# A minibinder against a bacterial HIT domain-containing protein

The starting design was an 89-residue minibinder that rested two of its helices on a surface formed largely by loops of the target, a bacterial HIT domain-containing protein.

Target sequence: MDCIFCKIIANEIPSTKVFDSERLIVIEDISAQAPTHLLVIPKKHYDSILDCDDDLFMTEAIAAARELSKKYKVDEKGFRLVINTNEEGGQTVFHLHMHIIGGRQLTGQMG

Starting design: GLDIIDLTREEALELQREVVKALKENPNKAMRIILRILERVKERAERKGMKRYKVVAPVSLIKNSLARRLVETYALYYFGGSGNSVEFQ

Computed backbone of the complex, before any changes:
Amino acid sequence: MDCIFCKIIANEIPSTKVFDSERLIVIEDISAQAPTHLLVIPKKHYDSILDCDDDLFMTEAIAAARELSKKYKVDEKGFRLVINTNEEGGQTVFHLHMHIIGGRQLTGQMG
Amino acid sequence: GLDIIDLTREEALELQREVVKALKENPNKAMRIILRILERVKERAERKGMKRYKVVAPVSLIKNSLARRLVETYALYYFGGSGNSVEFQ
């Protein structure tokens, strides 16, 4: 698969992996927007949330986010989960991924 | 010092033309085009014997904003994951 996240999953491109399971990995974003900026990425390629027919992925992604929020100590002060979808949603890699963003004051503005 | 390899002006114009066209059809085609061109840059650096290098990319020639953001994102992951750096011009 000629997808950058598929290559990361296959260890063809290095990354900092902080969680690895049968269904997903979590990596640190290389262009971090916050002190904590992680990407929850399904191992199966879906272009976006619109193509994801695996209900277990989303369940496990949310569970991973809860676990990692405690590990990264953003659970008490707060964090944001974001799934960008298509061009106007700000999606730049067309392999489904969920951002975990925290560790600083986030603005209340969306977009 | 640090070895420098260019993403060429011609490659940037090819990205502008081909990525914009591909985005109208299929985003996965756009991703494939970007990765192919980045691989050409890597291969060129390897042929010159470079082990660690900075890629200088004239992304200002990519006028379409979505295409430019895609190229920037992919270049950062493609080269940065391997310990190389990217400078966008």

Helix 2 of the binder lay against target D2, C3, I4, D47 and F94. Helix 3 ran from target E87 past T92 and V93 to I13, with binder Y77 set among target I4, F5, I30 and L39 and hydrogen-bonded to D29.

All structures and outcomes here were computed, and no affinity was measured. Each round was compared with the reference, the best design up to that point, and its substitutions were carried forward only where stated.

## Contacts along the two helices

In round 1, P27→Y left predicted binding about on par with the reference. Proline and tyrosine both leaned on target F94 from helix 2, and the larger ring found no additional partner.

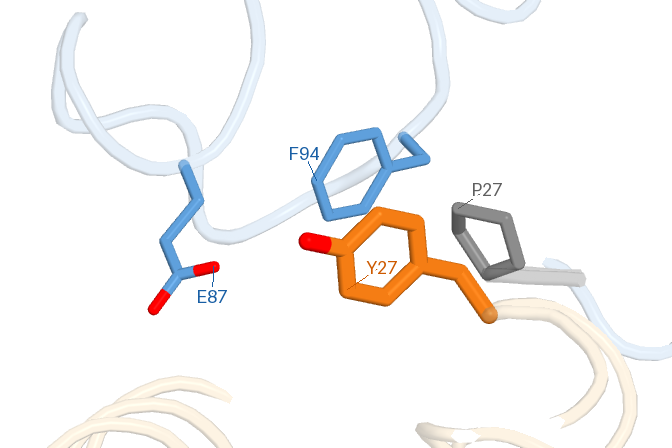
P27→Y beside target E87 and F94, with the old side chain in gray, the new one in orange and target residues in blue. Here and below, any dashes link polar atoms that lie close in one sampled model; a bond that most other predictions lack is treated as absent in the text.

The Y78→F variant of round 2 was predicted to keep roughly the affinity of the reference. This helix 3 ring still met target I4 and I13, suggesting that its hydroxyl was dispensable. Nearby, binder L76 settled against target I30, and binder Y77 moved its hydrogen bond from target D29 to the I30 backbone.

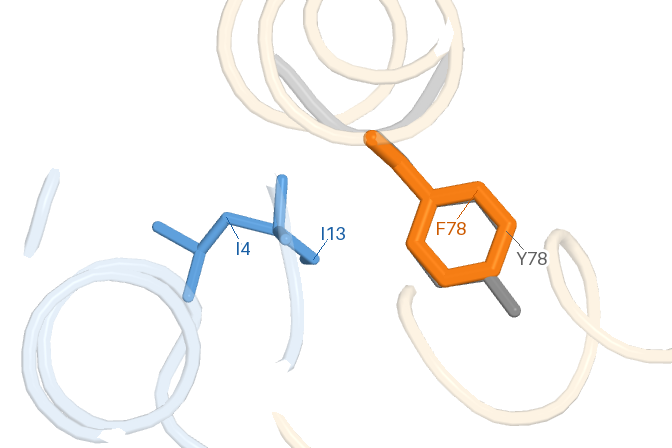
Y78→F with target I4 and I13.

After R32→Y + Y74→W in round 3, modelled binding deteriorated. R32 on helix 2 had lain against target D2, and Y74 on helix 3 against target I4 and V93. The variant could not be placed reliably, so its contacts offered no explanation, and neither substitution could be blamed alone.

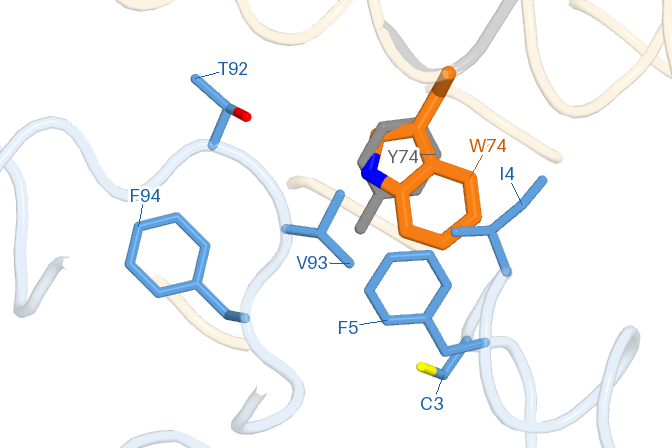
Y74→W, laid onto the earlier design's pose, among target C3, I4, F5, T92, V93 and F94.

In round 4, L76→R appeared to have no appreciable effect on predicted binding. The helix 3 leucine had only grazed target I30 and S31, whereas arginine hydrogen-bonded to that serine. Such a bond at the rim may do little more than replace one to water.

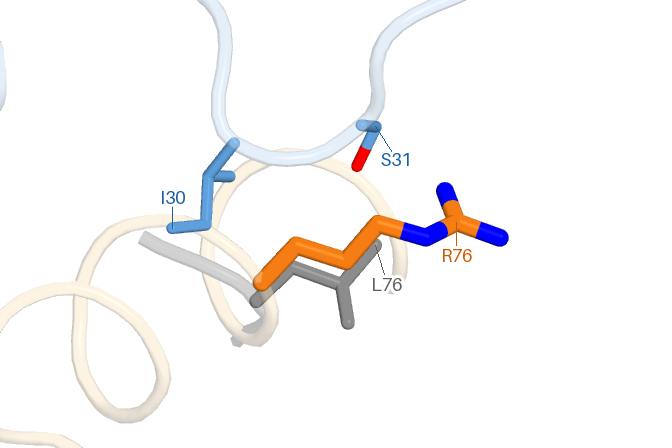
L76→R near target I30 and S31.

Round 5 examined R32→L, which diminished predicted binding. Arginine had offered a positive charge beside the acidic target D2, and with leucine the binder's placement became uncertain. Both variants lacking this arginine fared worse, consistent with a useful electrostatic attraction.

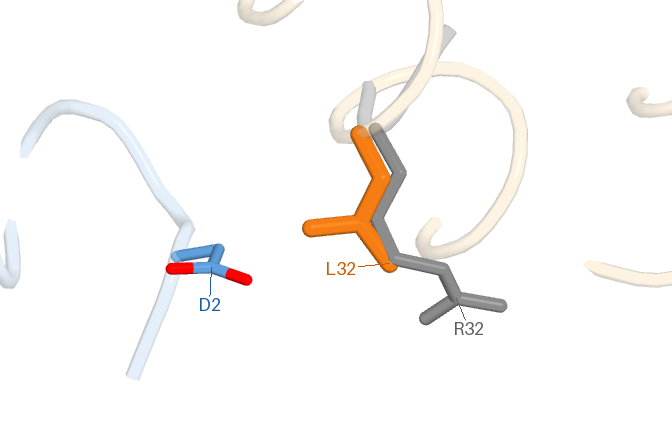
R32→L opposite target D2.

With N28→H in round 6, the binder was computed to be about level with the reference. Histidine preserved the hydrogen bond from helix 2 to target D47 and added some packing against it, to no evident advantage.

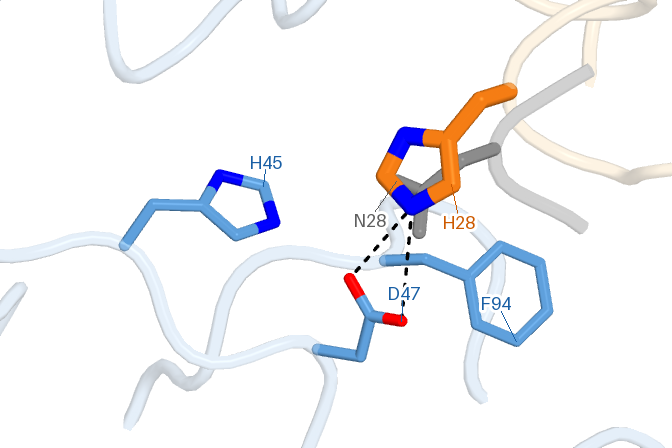
N28→H near target H45, D47 and F94.

## The ends and middle of helix 3

The L66→F variant of round 7 was predicted to gain a great deal of affinity, and it became the reference. Leucine had touched only target E87, while phenylalanine also reached target F94. The larger, flatter side chain probably filled a gap, letting two aromatic rings shield each other from water.

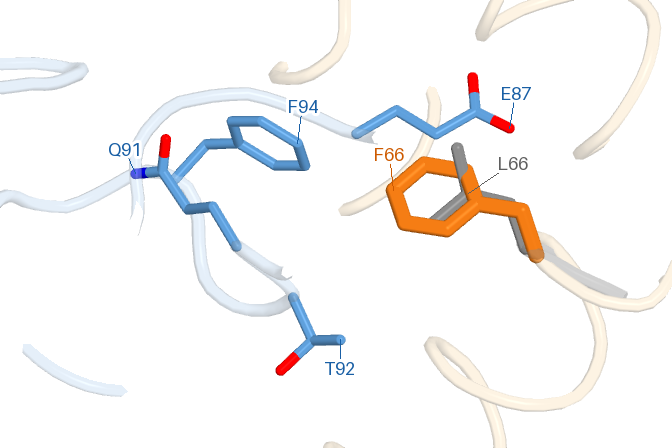
L66→F beside target E87, Q91, T92 and F94.

Modelled binding deteriorated sharply after P27→L + Y74→M in round 8. Binder P27 had met target F94, and binder Y74 had covered target I4 and V93, but no dependable arrangement emerged for the variant. Both rounds that replaced Y74 ended this way, hinting that tyrosine fitted there particularly well, although it was never changed alone.

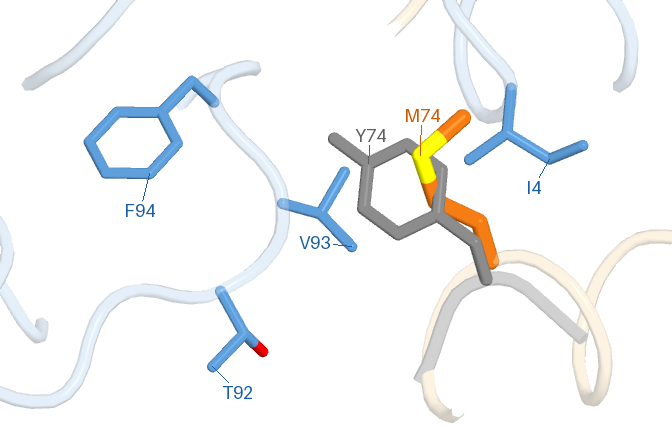
Y74→M among target I4, T92, V93 and F94.

In round 9, S82→F appeared to improve predicted binding, and it joined F66 in the reference. Serine, far along helix 3, had scarcely reached target P14. Phenylalanine lay across both I13 and P14, a nonpolar patch that plausibly suited a broad ring. Binder Y77 also gained packing against target D29 and V93.

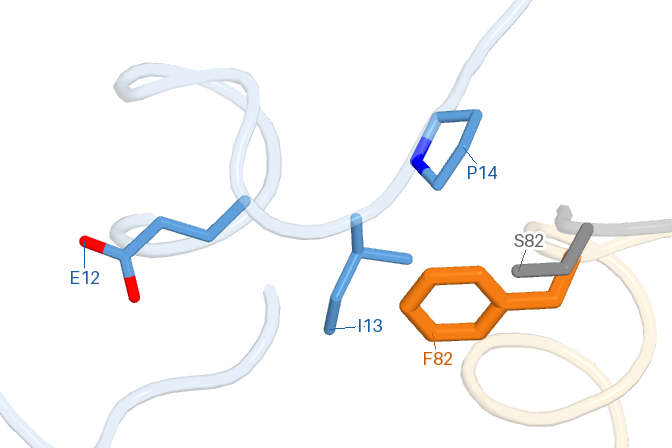
S82→F with target E12, I13 and P14.

Round 10 examined F82→M, and predicted binding was diminished. Methionine only brushed the target I13 and P14 that the ring had covered. Hydrophobicity alone therefore seemed insufficient, perhaps because a slender, flexible chain could not present the same flat face.

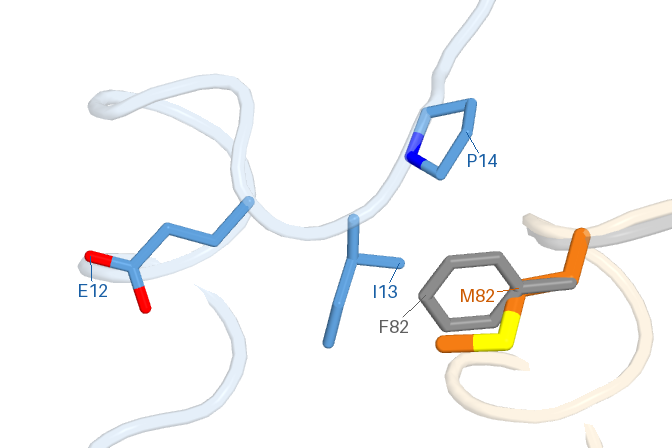
F82→M with target E12, I13 and P14.

## Around target F94 and D2

With N28→G + F66→E in round 11, the binder was predicted to be far looser than the reference. Glycine gave up the hydrogen bond to target D47. Glutamate lost target F94 and, while still touching target E87, brought one negative charge close to another. Binder T73 also lost a hydrogen bond to target T92, and binder Y77 its packing against target D29 and V93. Repulsion and the missing ring were plausible causes, but glycine, a poor helix former, may have contributed.

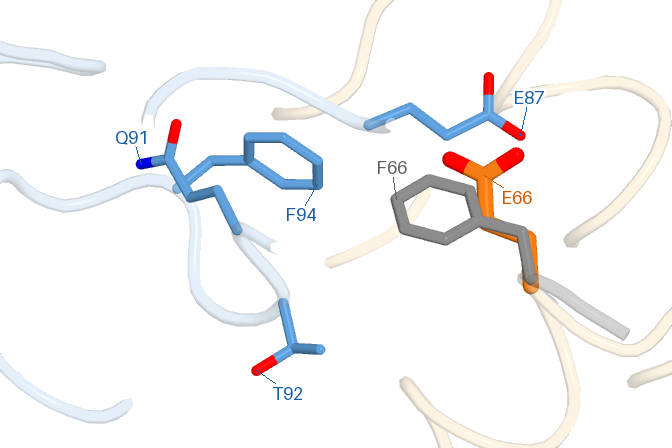
F66→E beside target E87, Q91, T92 and F94.

The M31→Y variant of round 12 was expected to lose much of its affinity. From helix 2, methionine had nestled against target C3, V93 and F94. Tyrosine lay instead against D2 and C3 and hydrogen-bonded to the F94 backbone. Meanwhile binder P27, L35 and Y77 lost their packing against target F94, I4 and D29, respectively, as though the rigid ring had wedged the surfaces apart.

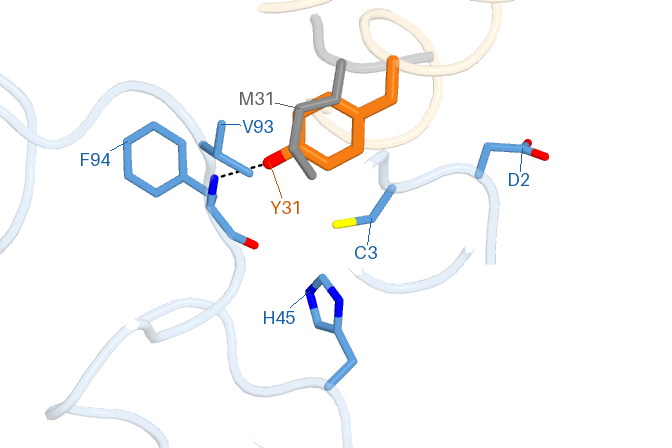
M31→Y among target D2, C3, H45, V93 and F94.

After M31→S + F82→D in round 13, computed binding deteriorated. Serine gave up methionine's packing and only skimmed target D2 and C3, while aspartate kept target P14 but lost I13. Binder Y77 again lost packing against target D29 and V93. A carboxylate probably sat poorly on the nonpolar patch, though this round could not separate the two substitutions.

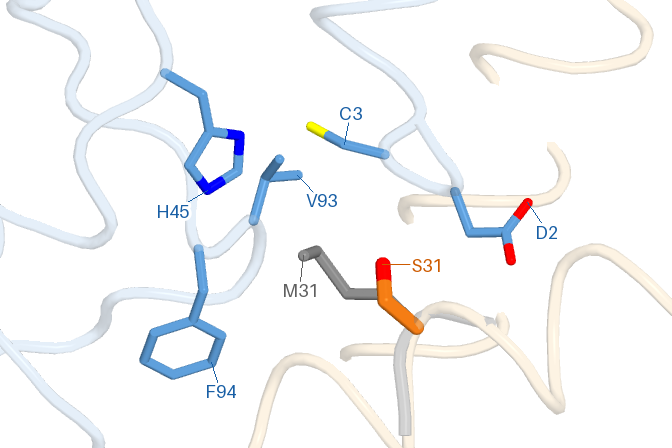
M31→S among target D2, C3, H45, V93 and F94.

In round 14, P27→K + L70→M appeared to improve modelled binding, and both substitutions entered the reference. Lysine, with a hydrocarbon stem and a polar tip, kept the contact with target F94 and added a hydrogen bond to target N86. On helix 3, methionine retained leucine's contact with target T92 and extended to F94, while binder F66 gained packing against target T92. Either substitution, or both, could have supplied the benefit.

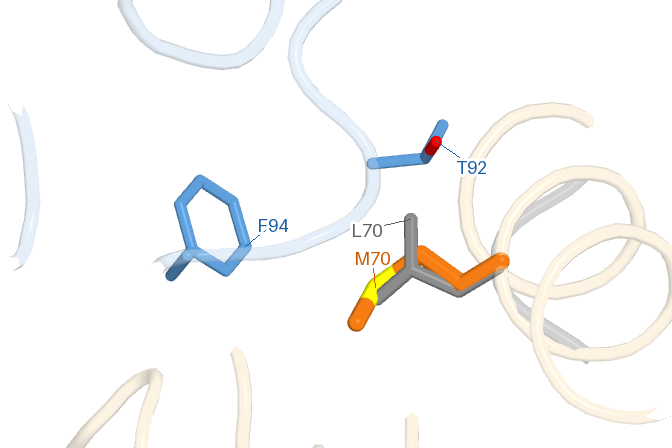
L70→M next to target T92 and F94.

Round 15 examined M31→S alone, which enhanced predicted binding and was carried forward. In the reference containing K27 and M70, binder M31 had packed only against target F94. Serine exchanged that contact for a hydrogen bond to the backbone of target D2, and its small size may have eased the approach of helix 2. That bond had been absent in round 13, so the earlier loss may have reflected the accompanying aspartate, the different neighbors, or both.

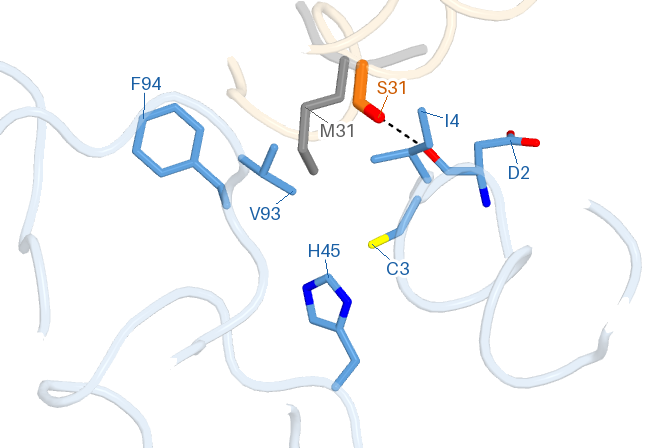
M31→S among target D2, C3, I4, H45, V93 and F94.

With S31→K in round 16, the binder was modelled as far looser than the reference. Lysine forfeited the backbone hydrogen bond and made only glancing contact with target D2, H45, D47 and F94, while binder L35 came away from target C3 and I4. Binder L76 picked up target I30, and binder Y77 touched target I8 and switched its hydrogen bond from D29 to the I30 backbone. Like tyrosine, lysine seemed to unseat helix 2 at a site that had accommodated methionine and serine.

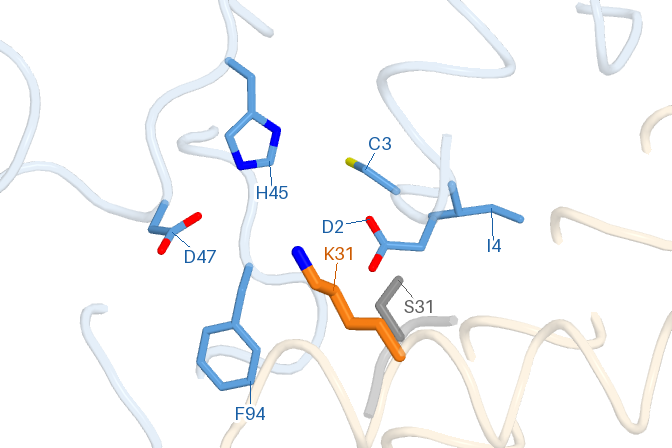
Binder S31→K among target D2, C3, I4, H45, D47 and F94.

## The patch at target I13 and P14

The L2→G + F82→N variant of round 17 was predicted to lose affinity. Binder position 2, in a loop, had no lasting contact with the target before or after. Asparagine touched target P14 but not I13, and binder Y77 lost its packing against target D29. The missing ring was the likelier cause, given the other replacements of F82, although an effect of glycine on the fold could not be excluded.

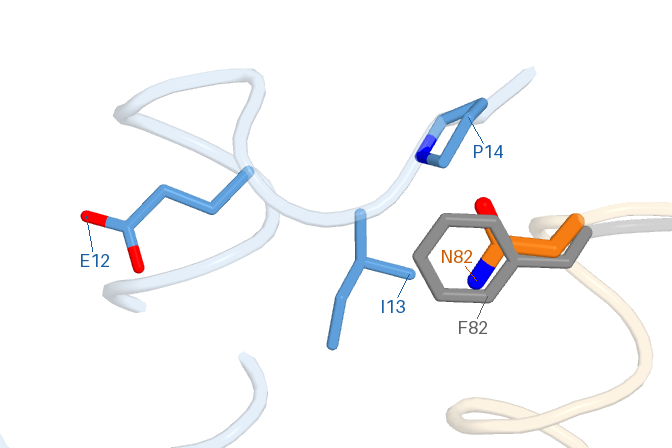
F82→N with target E12, I13 and P14.

## The interface as a whole

The best design was the reference established in round 15, carrying P27→K + M31→S + L66→F + L70→M + S82→F. Its predicted binding was far better than that of the start, and its interface was modelled with confidence.

Final design: GLDIIDLTREEALELQREVVKALKENKNKASRIILRILERVKERAERKGMKRYKVVAPVSLIKNSFARRMVETYALYYFGGFGNSVEFQ

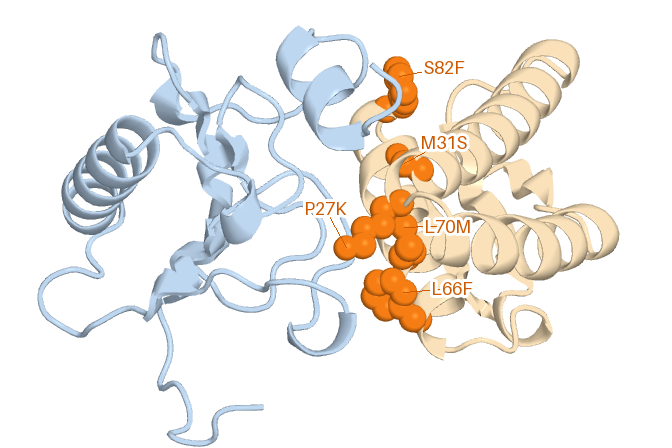
The whole final complex, with the target in pale blue, the binder in pale orange and the side chains that differ from the start as orange spheres.

The predictions favored a largely aromatic face on helix 3, with phenylalanine toward each end: binder F66 against target E87, Q91, T92 and F94, and binder F82 across target I13 and P14. Between them, binder M70 met target T92 and F94, binder T73 hydrogen-bonded to target T92, and binder Y74 and Y77 covered the hydrophobic surface around target I4 and V93. The case for T73 and Y77 rested on contacts alone, since neither was varied.

On helix 2, the favored side chains were mostly polar. A small serine at binder position 31 bonded to the backbone of target D2, and binder R32 formed a salt bridge with the same aspartate. Binder K27, tested only together with M70, reached target N86, while binder L35 supplied packing against target D2, C3, I4 and K7.

The predictions disfavored tyrosine or lysine at binder position 31, leucine at 32 and loss of the ring at 82. On the weaker evidence of paired substitutions, they also argued against replacing binder Y74 or putting an acidic side chain beside target E87. Histidine at binder position 28, arginine at 76 and phenylalanine at 78 were tolerated but brought no predicted gain.